Minibinder variants against a flagellar brake protein

The target is a flagellar brake protein from Gammaproteobacteria, or possibly one domain of it.

Target sequence: MIDVITIDELQSSQHWFRKIDVGTRISIQLLDQKQTRMRAELLGFRIGQYIILRYEEDNSTPVSLIGYSAVVRFLVEDLVGECLAFKTEIKHSVRQPDRIIFLTFPDEIHHRPLRNQQRASTEIPAVIRLRDKESSPSYHGNIVDISSGGCRFVFGEEARNKEVKQLPVVISIGGDKRIIPGEIRSSKLEGEQLTIGVKFNEAQNDLEHGPSGLISELEKQQS

Starting binder sequence: SKNTFDDLVEIFFDNYELAMKDLKDNKDKFSEEELKYFESEFKEAKKKVEELVKNGGSKDDIKDVFVEFFQAFDHFEYQLKKKQ

The predicted pose of the binder on its target:
């Protein structure tokens, strides 16, 4: 039986352009009345000056593109993944040897994380207390993924054939430095490793941008 | 770590559900024509993802749909802000 147990920046636009490759698929939304959509790929850029795209032409593509304002979007999968967007202007267009446009290099990039709450891979030692009706057993393990709204916790002890029902829980981090009430919303047993997903009862707003502040605080206590 | 195809599908549907909920919660701020437009855009993206899942699409294919979906979602949020 069980006992008790365990079962995962913008500073400037220059940063993102050093990370993307030629050939990256780009979406262009012209800021005209129709909000015309165009597909493109990155050919190159000169930081602070211009970005060069090869665009795909179809029946909806305006004949003259120079002077259009546009929003450009692309995905970056560094870490958890983000959709990056920036507003720009088409400064020049050529039709030979390819359909090429030159965009003003943006001063800032806006981003939307692919997940609603930022989650970052981490490994934070923690204790979870299951609020069972008859008892409140505690288990050591690690938080491997955490956001303002929830986390994934991997139990440190072997949990063969255990099913974890939806229970209220309390997660303790740093020996009661941080205590977060929540509820188990999922479980997954892979081999002998039990992982659960926990939804927090109250949003942990200081974790909106990931756990780095929490990790730093825990490291200060240990030194 | 990088998202798998299945991760992107899961993330897409999470965002789809958020977009549809926001559309419903704010339906009184939009004309019937506007609501039909946004709903159609969101559902078209969903259909494309469903087809990719059924037919074995690539990660690049679903990324293209993601960007189209976010274009529509950003547009909805812009119009909502403008009406407030």
């Amino acid at each position: 039986m069980i006992d008790v147990i365990t079962i995962d920046e913008l500073q400037s636009s220059q940063h993102w352009f050093r990370k993307i490759d030629v050939g990256t698929r780009i979406s262009i939304q012209l800021l005209d009345q129709k909000q015309t959509r165009m597909r493109a790929e990155l050919l190159g850029f000169r930081i602070g000056q211009y970005i060069i795209l090869r665009y795909e032409e179809d029946n909806s593509t305006p004949v003259s593109l120079i002077g259009y304002s546009a929003v450009v979007r692309f995905l970056v999968e560094d870490l958890v993944g983000e959709c990056l967007a920036f507003k720009t202007e088409i400064k020049h267009s050529v039709r030979q040897p390819d359909r090429i446009i030159f965009l003003t290099f943006p001063d800032e990039i806006h981003h939307r994380p692919l997940r609603n709450q930022q989650r970052a891979s981490t490994e934070i030692p923690a204790v979870i207390r299951l609020r069972d009706k008859e008892s409140s057993p505690s288990y050591h393990g690690n938080i491997v993924d955490i956001s303002s709204g929830g986390c994934r916790f991997v139990f440190g002890e072997e949990a063969r054939n255990k099913e974890v029902k939806q229970l209220p829980v309390v997660i303790s981090i740093g020996g009661d430095k941080r205590i977060i009430p929540g509820e188990i919303r999922s479980s997954k047993l892979e081999g002998e490793q039990l992982t659960i997903g926990v939804k927090f009862n109250e949003a942990q707003n200081d974790l909106e941008h990931g756990p780095s502040g929490l990790i730093s605080e825990l490291e200060k206590q240990q030194s | 770590s990088k998202n798998t195809f299945d991760d992107l599908v899961e993330i897409f549907f999470d965002n789809y559900e958020l977009a549809m909920k926001d559309l419903k919660d704010n339906k009184d701020k939009f004309s019937e024509e506007e609501l039909k437009y946004f709903e159609s855009e969101f559902k078209e993206a969903k259909k494309k993802v469903e087809e990719l899942v059924k037919n074995g699409g690539s990660k690049d294919d679903i990324k293209d749909v993601f960007v189209e979906f976010f274009q529509a979602f950003d547009h909805f949020e812009y119009q909502l802000k403008k009406k407030q």

All structures here are predictions, and every effect on binding is computed from them rather than measured.

Variant 1. The starting binder, the first incumbent, receives Tyr37Gln in helix 2 and Lys59His in helix 3. Tyr37 has no steady target contact, while Lys59 forms a salt bridge with target Glu77. The pair is predicted to be neutral and is not kept. Gln37 stays clear of the target, His59 hydrogen-bonds to Glu77, and binder Phe73 settles against target Arg112. A full charge at position 59 seems dispensable.

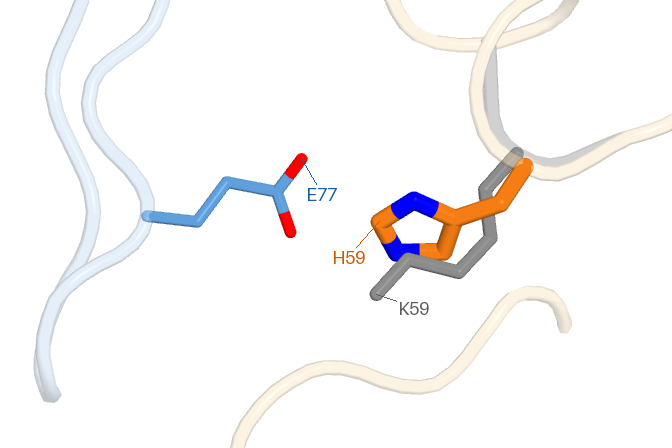
Lys59His beside target Glu77, with the old binder laid onto the new pose; in close-ups the old side chain is gray, the new one orange and target residues blue. Dashes in these pictures mark polar contacts in a single prediction; some don't hold up in repeat predictions, and the text doesn't count them.

Variant 2. Lys2Arg alters an N-terminal loop residue that grazes target Glu77. Glu77Arg replaces the binder's own Glu77, which pairs with target Arg112 from helix 3. Computed binding goes down, and the incumbent stays. No reliable pose emerges, but turning an arginine's acidic partner into another arginine plausibly swaps attraction for repulsion.

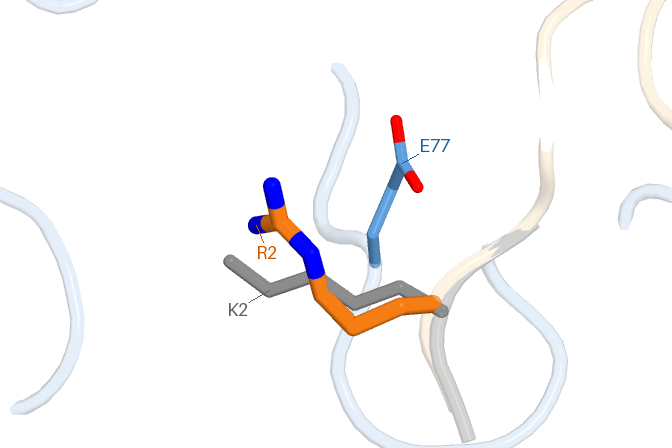
Lys2Arg near target Glu77, with the variant laid onto the earlier design's pose.

Variant 3. The substitutions are Asn3Val and Gln71Arg. Loop residue Asn3 hydrogen-bonds through its backbone to target Glu77 and also bonds to the backbone of target Val80; Gln71, in helix 3, lies against target Gln29 and Arg73. The variant is expected to be a weaker binder and is dropped. Val3 only rests on Glu77, Arg71 brings positive charge close to target Arg37, and binder Glu68 loses its bridge to target Arg39. Both repulsion and lost polar contacts may contribute.

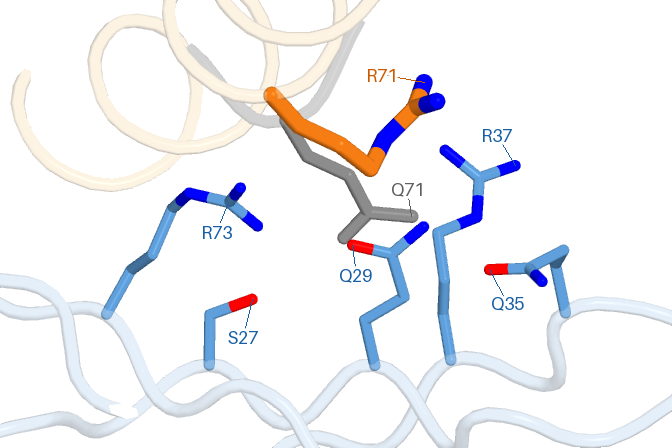
Gln71Arg among target Ser27, Gln29, Gln35, Arg37 and Arg73.

Variant 4. Lys2Arg, at the residue skimming target Glu77, is paired with Asp60Ser, where the helix 3 aspartate rests on target Arg25. Computed binding is about level, so the incumbent remains. Arg2 and Ser60 keep the same contacts as their predecessors. This tolerance of Arg2 points to Glu77Arg as the likelier problem in variant 2.

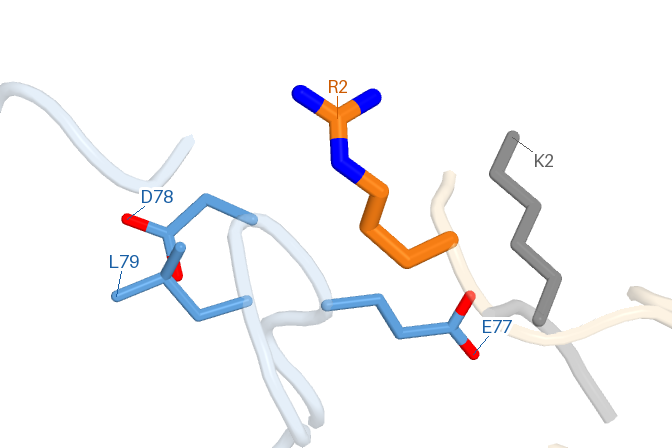
Lys2Arg near target Glu77, Asp78 and Leu79.

Variant 5. Gln71Leu changes the residue lying on target Gln29 and Arg73, and Glu77Gln removes the charge that pairs with target Arg112. Affinity is expected to stay much the same, and neither is kept. Leu71 holds both contacts and adds target Arg37, Gln77 hydrogen-bonds to Arg112, and binder Val67 reaches target Phe74. Uncharged residues apparently serve at both positions if the contacts survive.

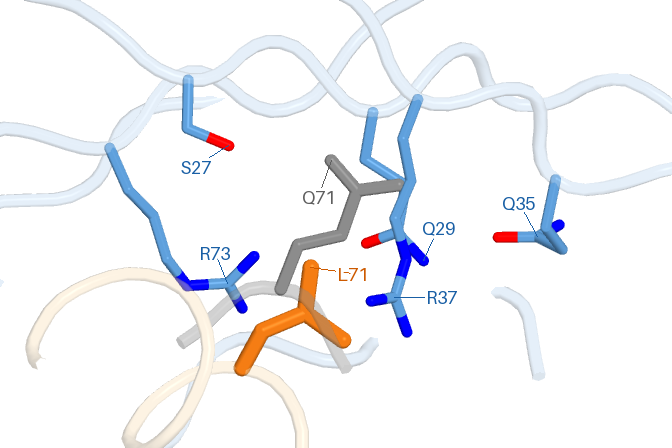
Gln71Leu among target Ser27, Gln29, Gln35, Arg37 and Arg73.

Variant 6. This variant carries Asn15Ser and Phe70His. Asn15, in helix 1, hydrogen-bonds to the backbone of target Leu114, and Phe70, in helix 3, sits against target Cys83, Arg112 and Leu114. The pair is predicted to be deleterious and is discarded. The model finds no dependable pose. Serine may be too short to reach the backbone, and histidine too polar for a largely hydrophobic patch.

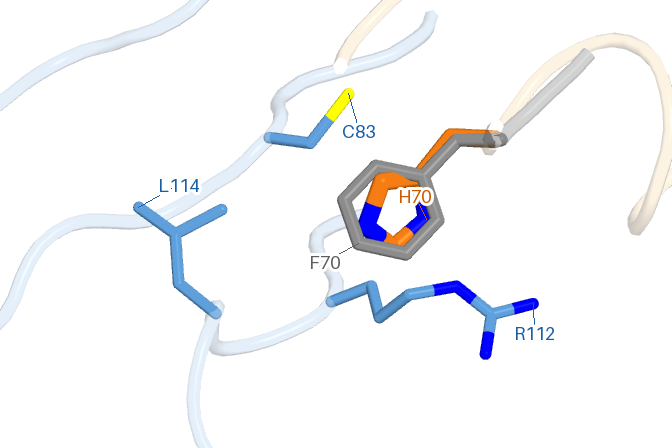
Phe70His by target Cys83, Arg112 and Leu114, with the variant laid onto the earlier design's pose.

Variant 7. Glu41Arg replaces the helix 2 residue bridged to target Arg37, and Gln71Lys replaces the neighbor of target Gln29 and Arg73. By the model, the variant is far less likely to bind, and the incumbent stands. Its placement is uncertain, but both substitutions put positive charge where the incumbent meets arginines, so repulsion is a reasonable inference, as in variant 3.

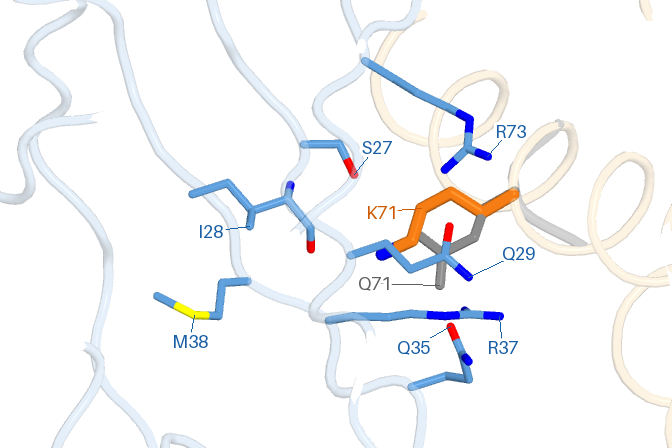
Gln71Lys near target Gln29, Arg37 and Arg73, with the variant laid onto the earlier design's pose.

Variant 8. Leu18Met in helix 1 and Phe73Leu in helix 3 alter binder residues that only brush target Asn116 and Arg112, respectively. Together they are expected to enhance affinity, and this becomes the incumbent. Both new side chains now lie firmly against those partners. Binder Tyr78 also meets target Asp3, and binder Lys81 bridges to target Asp8. A closer fit probably helps, though neither substitution can be credited alone.

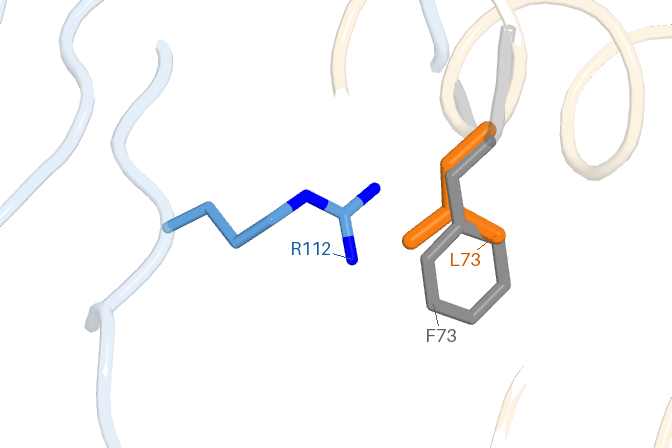
Phe73Leu beside target Arg112, with the old binder laid onto the new pose.

Variant 9. Phe66Leu and Glu77Tyr both fall in helix 3, where Phe66 touches target Leu114 and Glu77 pairs with target Arg112. Computed binding goes down, and both are set aside. Leu66 contacts target Leu75 instead, while Tyr77 has no steady partner. Binder Asp64 gains packing on target Arg25, but Leu73 leaves target Arg112 and Lys81 loses its bridge to target Asp8. The loosened hold on Arg112 is a plausible cause.

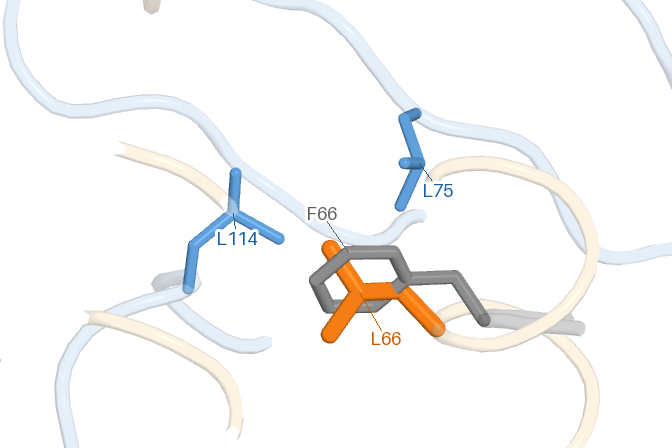
Phe66Leu near target Leu75 and Leu114.

Variant 10. Ile11Arg changes a helix 1 residue nestled against target Leu114 and Arg115. Lys81Arg changes the helix 3 residue that touches target Thr6 and bridges to Asp8. The pair is predicted to be strongly deleterious and is not adopted. No trustworthy pose is found. Ile11Arg is the likelier cause, since it puts a long cation between a leucine and an arginine, whereas Lys81Arg conserves charge.

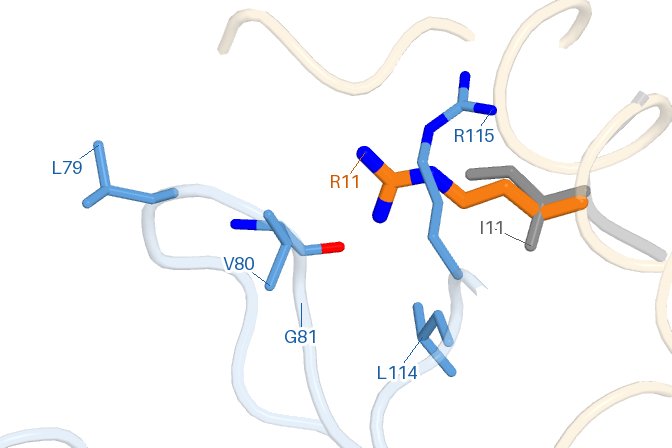
Ile11Arg near target Val80, Gly81, Leu114 and Arg115, with the variant laid onto the earlier design's pose.

Variant 11. Met18Asp, at the residue lying on target Asn116, is combined with Phe66Leu, at the one touching target Leu114. The variant is expected to be a stronger binder and takes over as incumbent. Asp18 only grazes Asn116, Leu66 has no steady contact, and binder Asn3 gains a hydrogen bond to target Glu77. These contacts explain little, though added negative charge may suit this arginine-rich face. The result also casts suspicion on Glu77Tyr rather than Phe66Leu in variant 9.

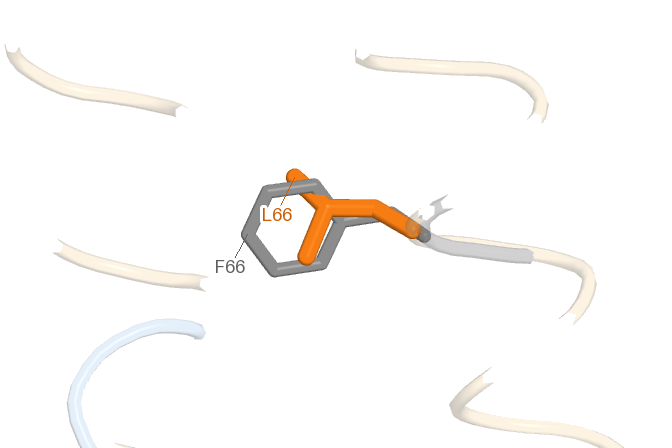
Phe66Leu, with the old binder laid onto the new pose and no target residue close enough to be drawn.

Variant 12. Lys2Arg is joined by Lys59Asn. Lys2 lightly touches target Glu77 and Arg185, and Lys59 bridges to target Glu77. The combination is predicted to be neutral, leaving the incumbent in place. Arg2 still skims Glu77, Asn59 has no steady partner, and binder Lys81 loses its bridge to target Asp8. Neither salt bridge appears essential.

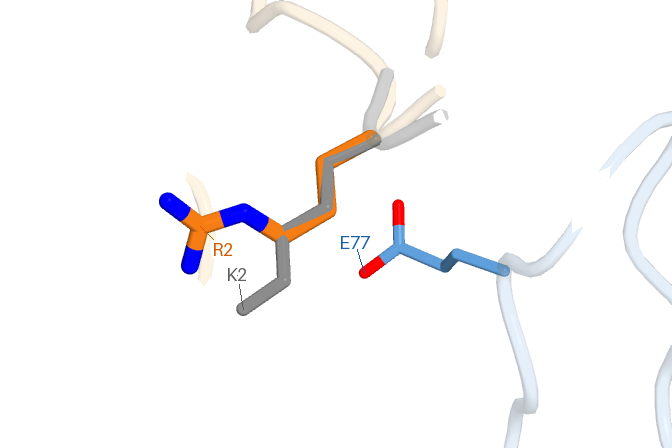
Lys2Arg near target Glu77, with the old binder laid onto the new pose.

Variant 13. The substitutions are Asn3Lys, Glu10Ile, Asp60Asn and Gln79Arg. Asn3 hydrogen-bonds to target Glu77, Glu10 in helix 1 bridges to target Arg115, Asp60 rests on target Arg25, and Gln79 in helix 3 has no steady contact. The set is expected to reduce affinity sharply and is rejected. In a shifted pose, Lys3 contacts target Glu77, Leu79, Val80 and Leu114, Asn60 stays on Arg25, and binder Asp18 hydrogen-bonds to target Asn116. Ile10 and Arg79 find no partner. Every substitution makes the binder more positive, which may outweigh the new contacts.

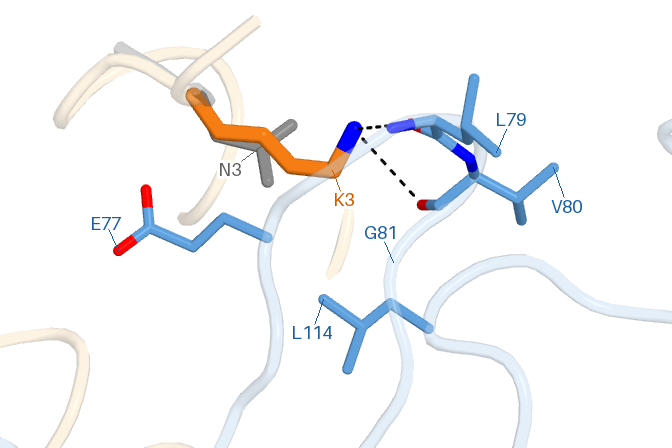
Asn3Lys among target Glu77, Leu79, Val80, Gly81 and Leu114, with the old binder laid onto the new pose.

Variant 14. Ser1Met, Asp64Ile, Phe70Leu and Gln79Leu are made together. Ser1 brushes target residues 77 to 79 and Arg185, and Asp64 in helix 3 bridges to target Arg25 and Arg39. Phe70 sits on target Cys83, Arg112 and Leu114, while Gln79 has no partner. The model rates the variant less likely to bind, so the incumbent holds. The pose shifts, with Met1 and Leu79 contributing little. Ile64 lies along target residues 25 to 27 and Arg39 but cannot form salt bridges, Leu70 misses Leu114, and binder Lys48 nears Arg39. Extra packing seemingly fails to repay the lost charge pairing.

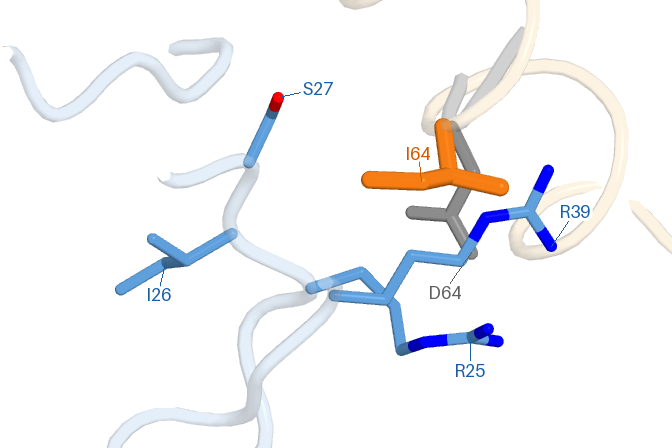
Asp64Ile by target Arg25, Ile26, Ser27 and Arg39, with the old binder laid onto the new pose.

Variant 15. Asn3Phe is combined with Asp7Glu, Phe13Asp and Glu17Asp in helix 1. Asn3 hydrogen-bonds to target Glu77, Asp7 bridges to target Lys199, and the other two have no steady contact. The set is predicted to be beneficial and becomes the incumbent. Phe3 keeps the backbone bond and lies against target Glu77, Gly81 and Leu114. Glu7 bridges to target Lys188, Asp13 and Asp17 have no partner, and binder Glu10 loses its bridge to target Arg115. Aromatic packing, the new ion pair and extra negative charge could each contribute.

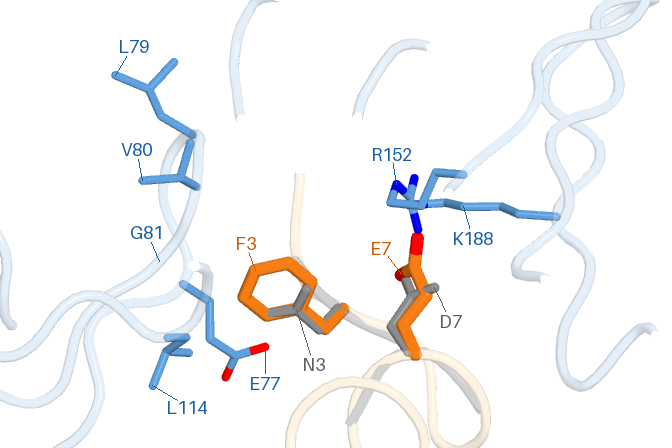
Asn3Phe and Asp7Glu near target Glu77, Gly81, Leu114, Arg152 and Lys188, with the old binder laid onto the new pose.

Variant 16. Glu7Gln neutralizes the partner of target Lys188, and Phe70Asp replaces the ring on target Cys83, Arg112 and Leu114. Computed binding goes down steeply, and neither is retained. The pose moves, and Gln7 merely brushes target Arg115. Asp70 bridges to target Arg73 and Arg112 but loses Leu114. Even beside arginines, salt bridges appear a poor trade for hydrophobic cover here, although the lost Lys188 pairing may share the blame.

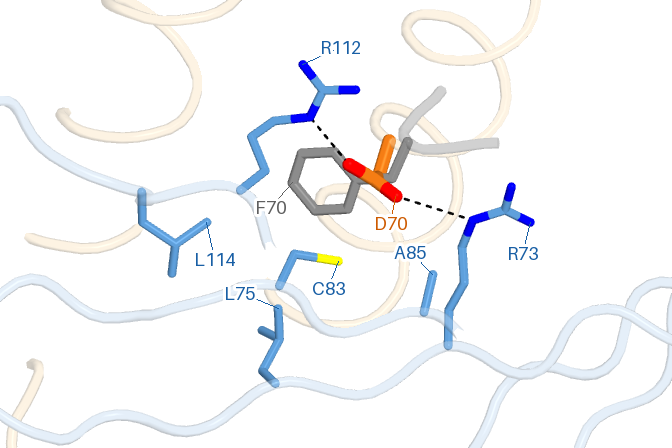
Phe70Asp among target Arg73, Leu75, Cys83, Arg112 and Leu114.

Variant 17. Ile11Phe and Lys21Arg both lie in helix 1, where Ile11 touches target Leu114 and Arg115, and Lys21 bridges to target Glu208. The variant is expected to be a much weaker binder and is passed over. Phe11 keeps both partners, Arg21 only skims Glu208, and binder His75 meets target Asp3. The contacts hardly explain so large a drop, though position 11 may lack room for bigger side chains, consistent with variant 10.

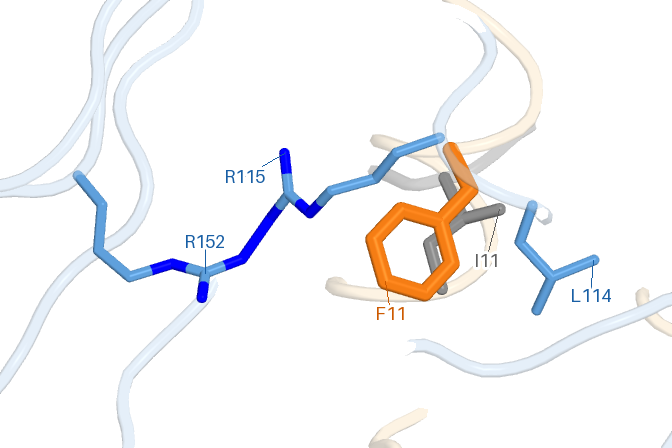
Ile11Phe near target Leu114, Arg115 and Arg152.

Variant 18. Lys59Ala replaces a residue with no steady contact in the incumbent, and Glu77Trp replaces the partner of target Arg112. The pair is expected to reduce affinity and is not kept. Ala59 remains free and Trp77 makes only glancing contact with Arg112, while binder Lys63 and Val67 gain packing on target Glu77 and Ser27, respectively. As with tyrosine, the ring probably fails to replace a polar interaction that glutamate or glutamine can make.

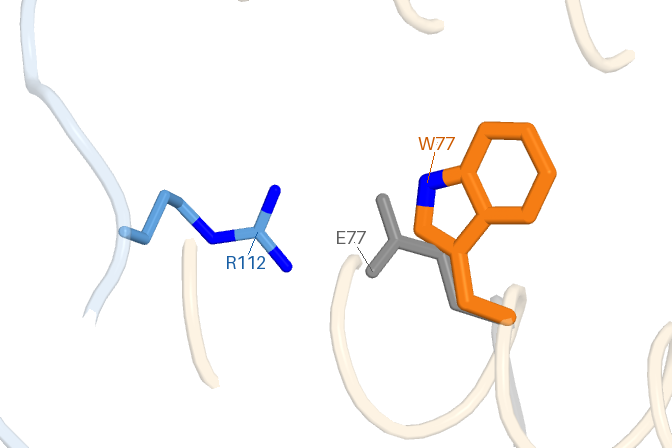
Glu77Trp beside target Arg112, with the old binder laid onto the new pose.

The best design overall is variant 15, which has a confidently modelled interface and is predicted to bind far better than the start. Its net substitutions are Asn3Phe, Asp7Glu, Phe13Asp, Glu17Asp, Leu18Asp, Phe66Leu and Phe73Leu.

Final binder sequence: SKFTFDELVEIFDDNYDDAMKDLKDNKDKFSEEELKYFESEFKEAKKKVEELVKNGGSKDDIKDVLVEFFQALDHFEYQLKKKQ

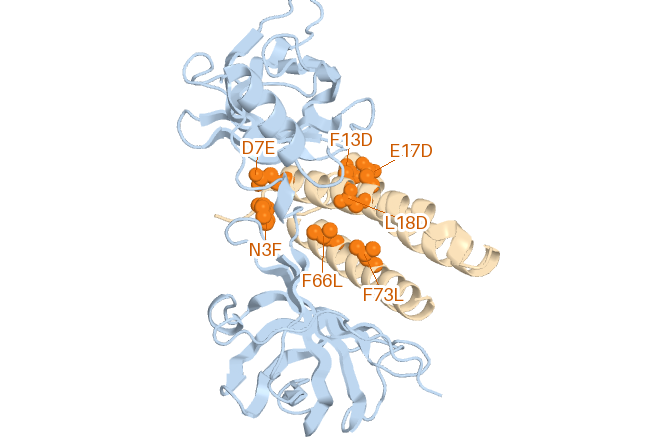
The whole final complex, with the target pale blue, the binder pale orange and side chains that differ from the start as orange spheres.

Against this target, the predictions favor a hydrophobic center ringed by acids, though no substitution was tested alone. Binder Phe3, Ile11 and Phe70 gather around target Leu114, whose backbone hydrogen-bonds to binder Asn15. Binder Val67 and Leu73 add packing on target Leu75 and Arg112, respectively. Aromatic rings suit positions 3 and 70, and a compact aliphatic side chain suits 11.

Around this center, helix 3 offers Asp60, Asp64 and Glu68 to target Arg25 and Arg39, and Asp74 and Glu77 to target Arg73 and Arg112. Helix 1 offers Glu7, Glu10 and Asp14 to target Lys188, Arg152 and Arg119, respectively. Binder lysines fit where they meet acids, as Lys21 and Lys63 do at target Glu208 and Glu77. Position 71 accepts uncharged glutamine or leucine, position 77 accepts glutamate or glutamine, and positions 2 and 59 appear tolerant.

The predictions argue against positive charge at binder positions 11, 41, 71 and 77, larger side chains at 11, aromatics at 77, smaller or polar residues at 70, and trading the acid at 64 for a hydrophobic side chain.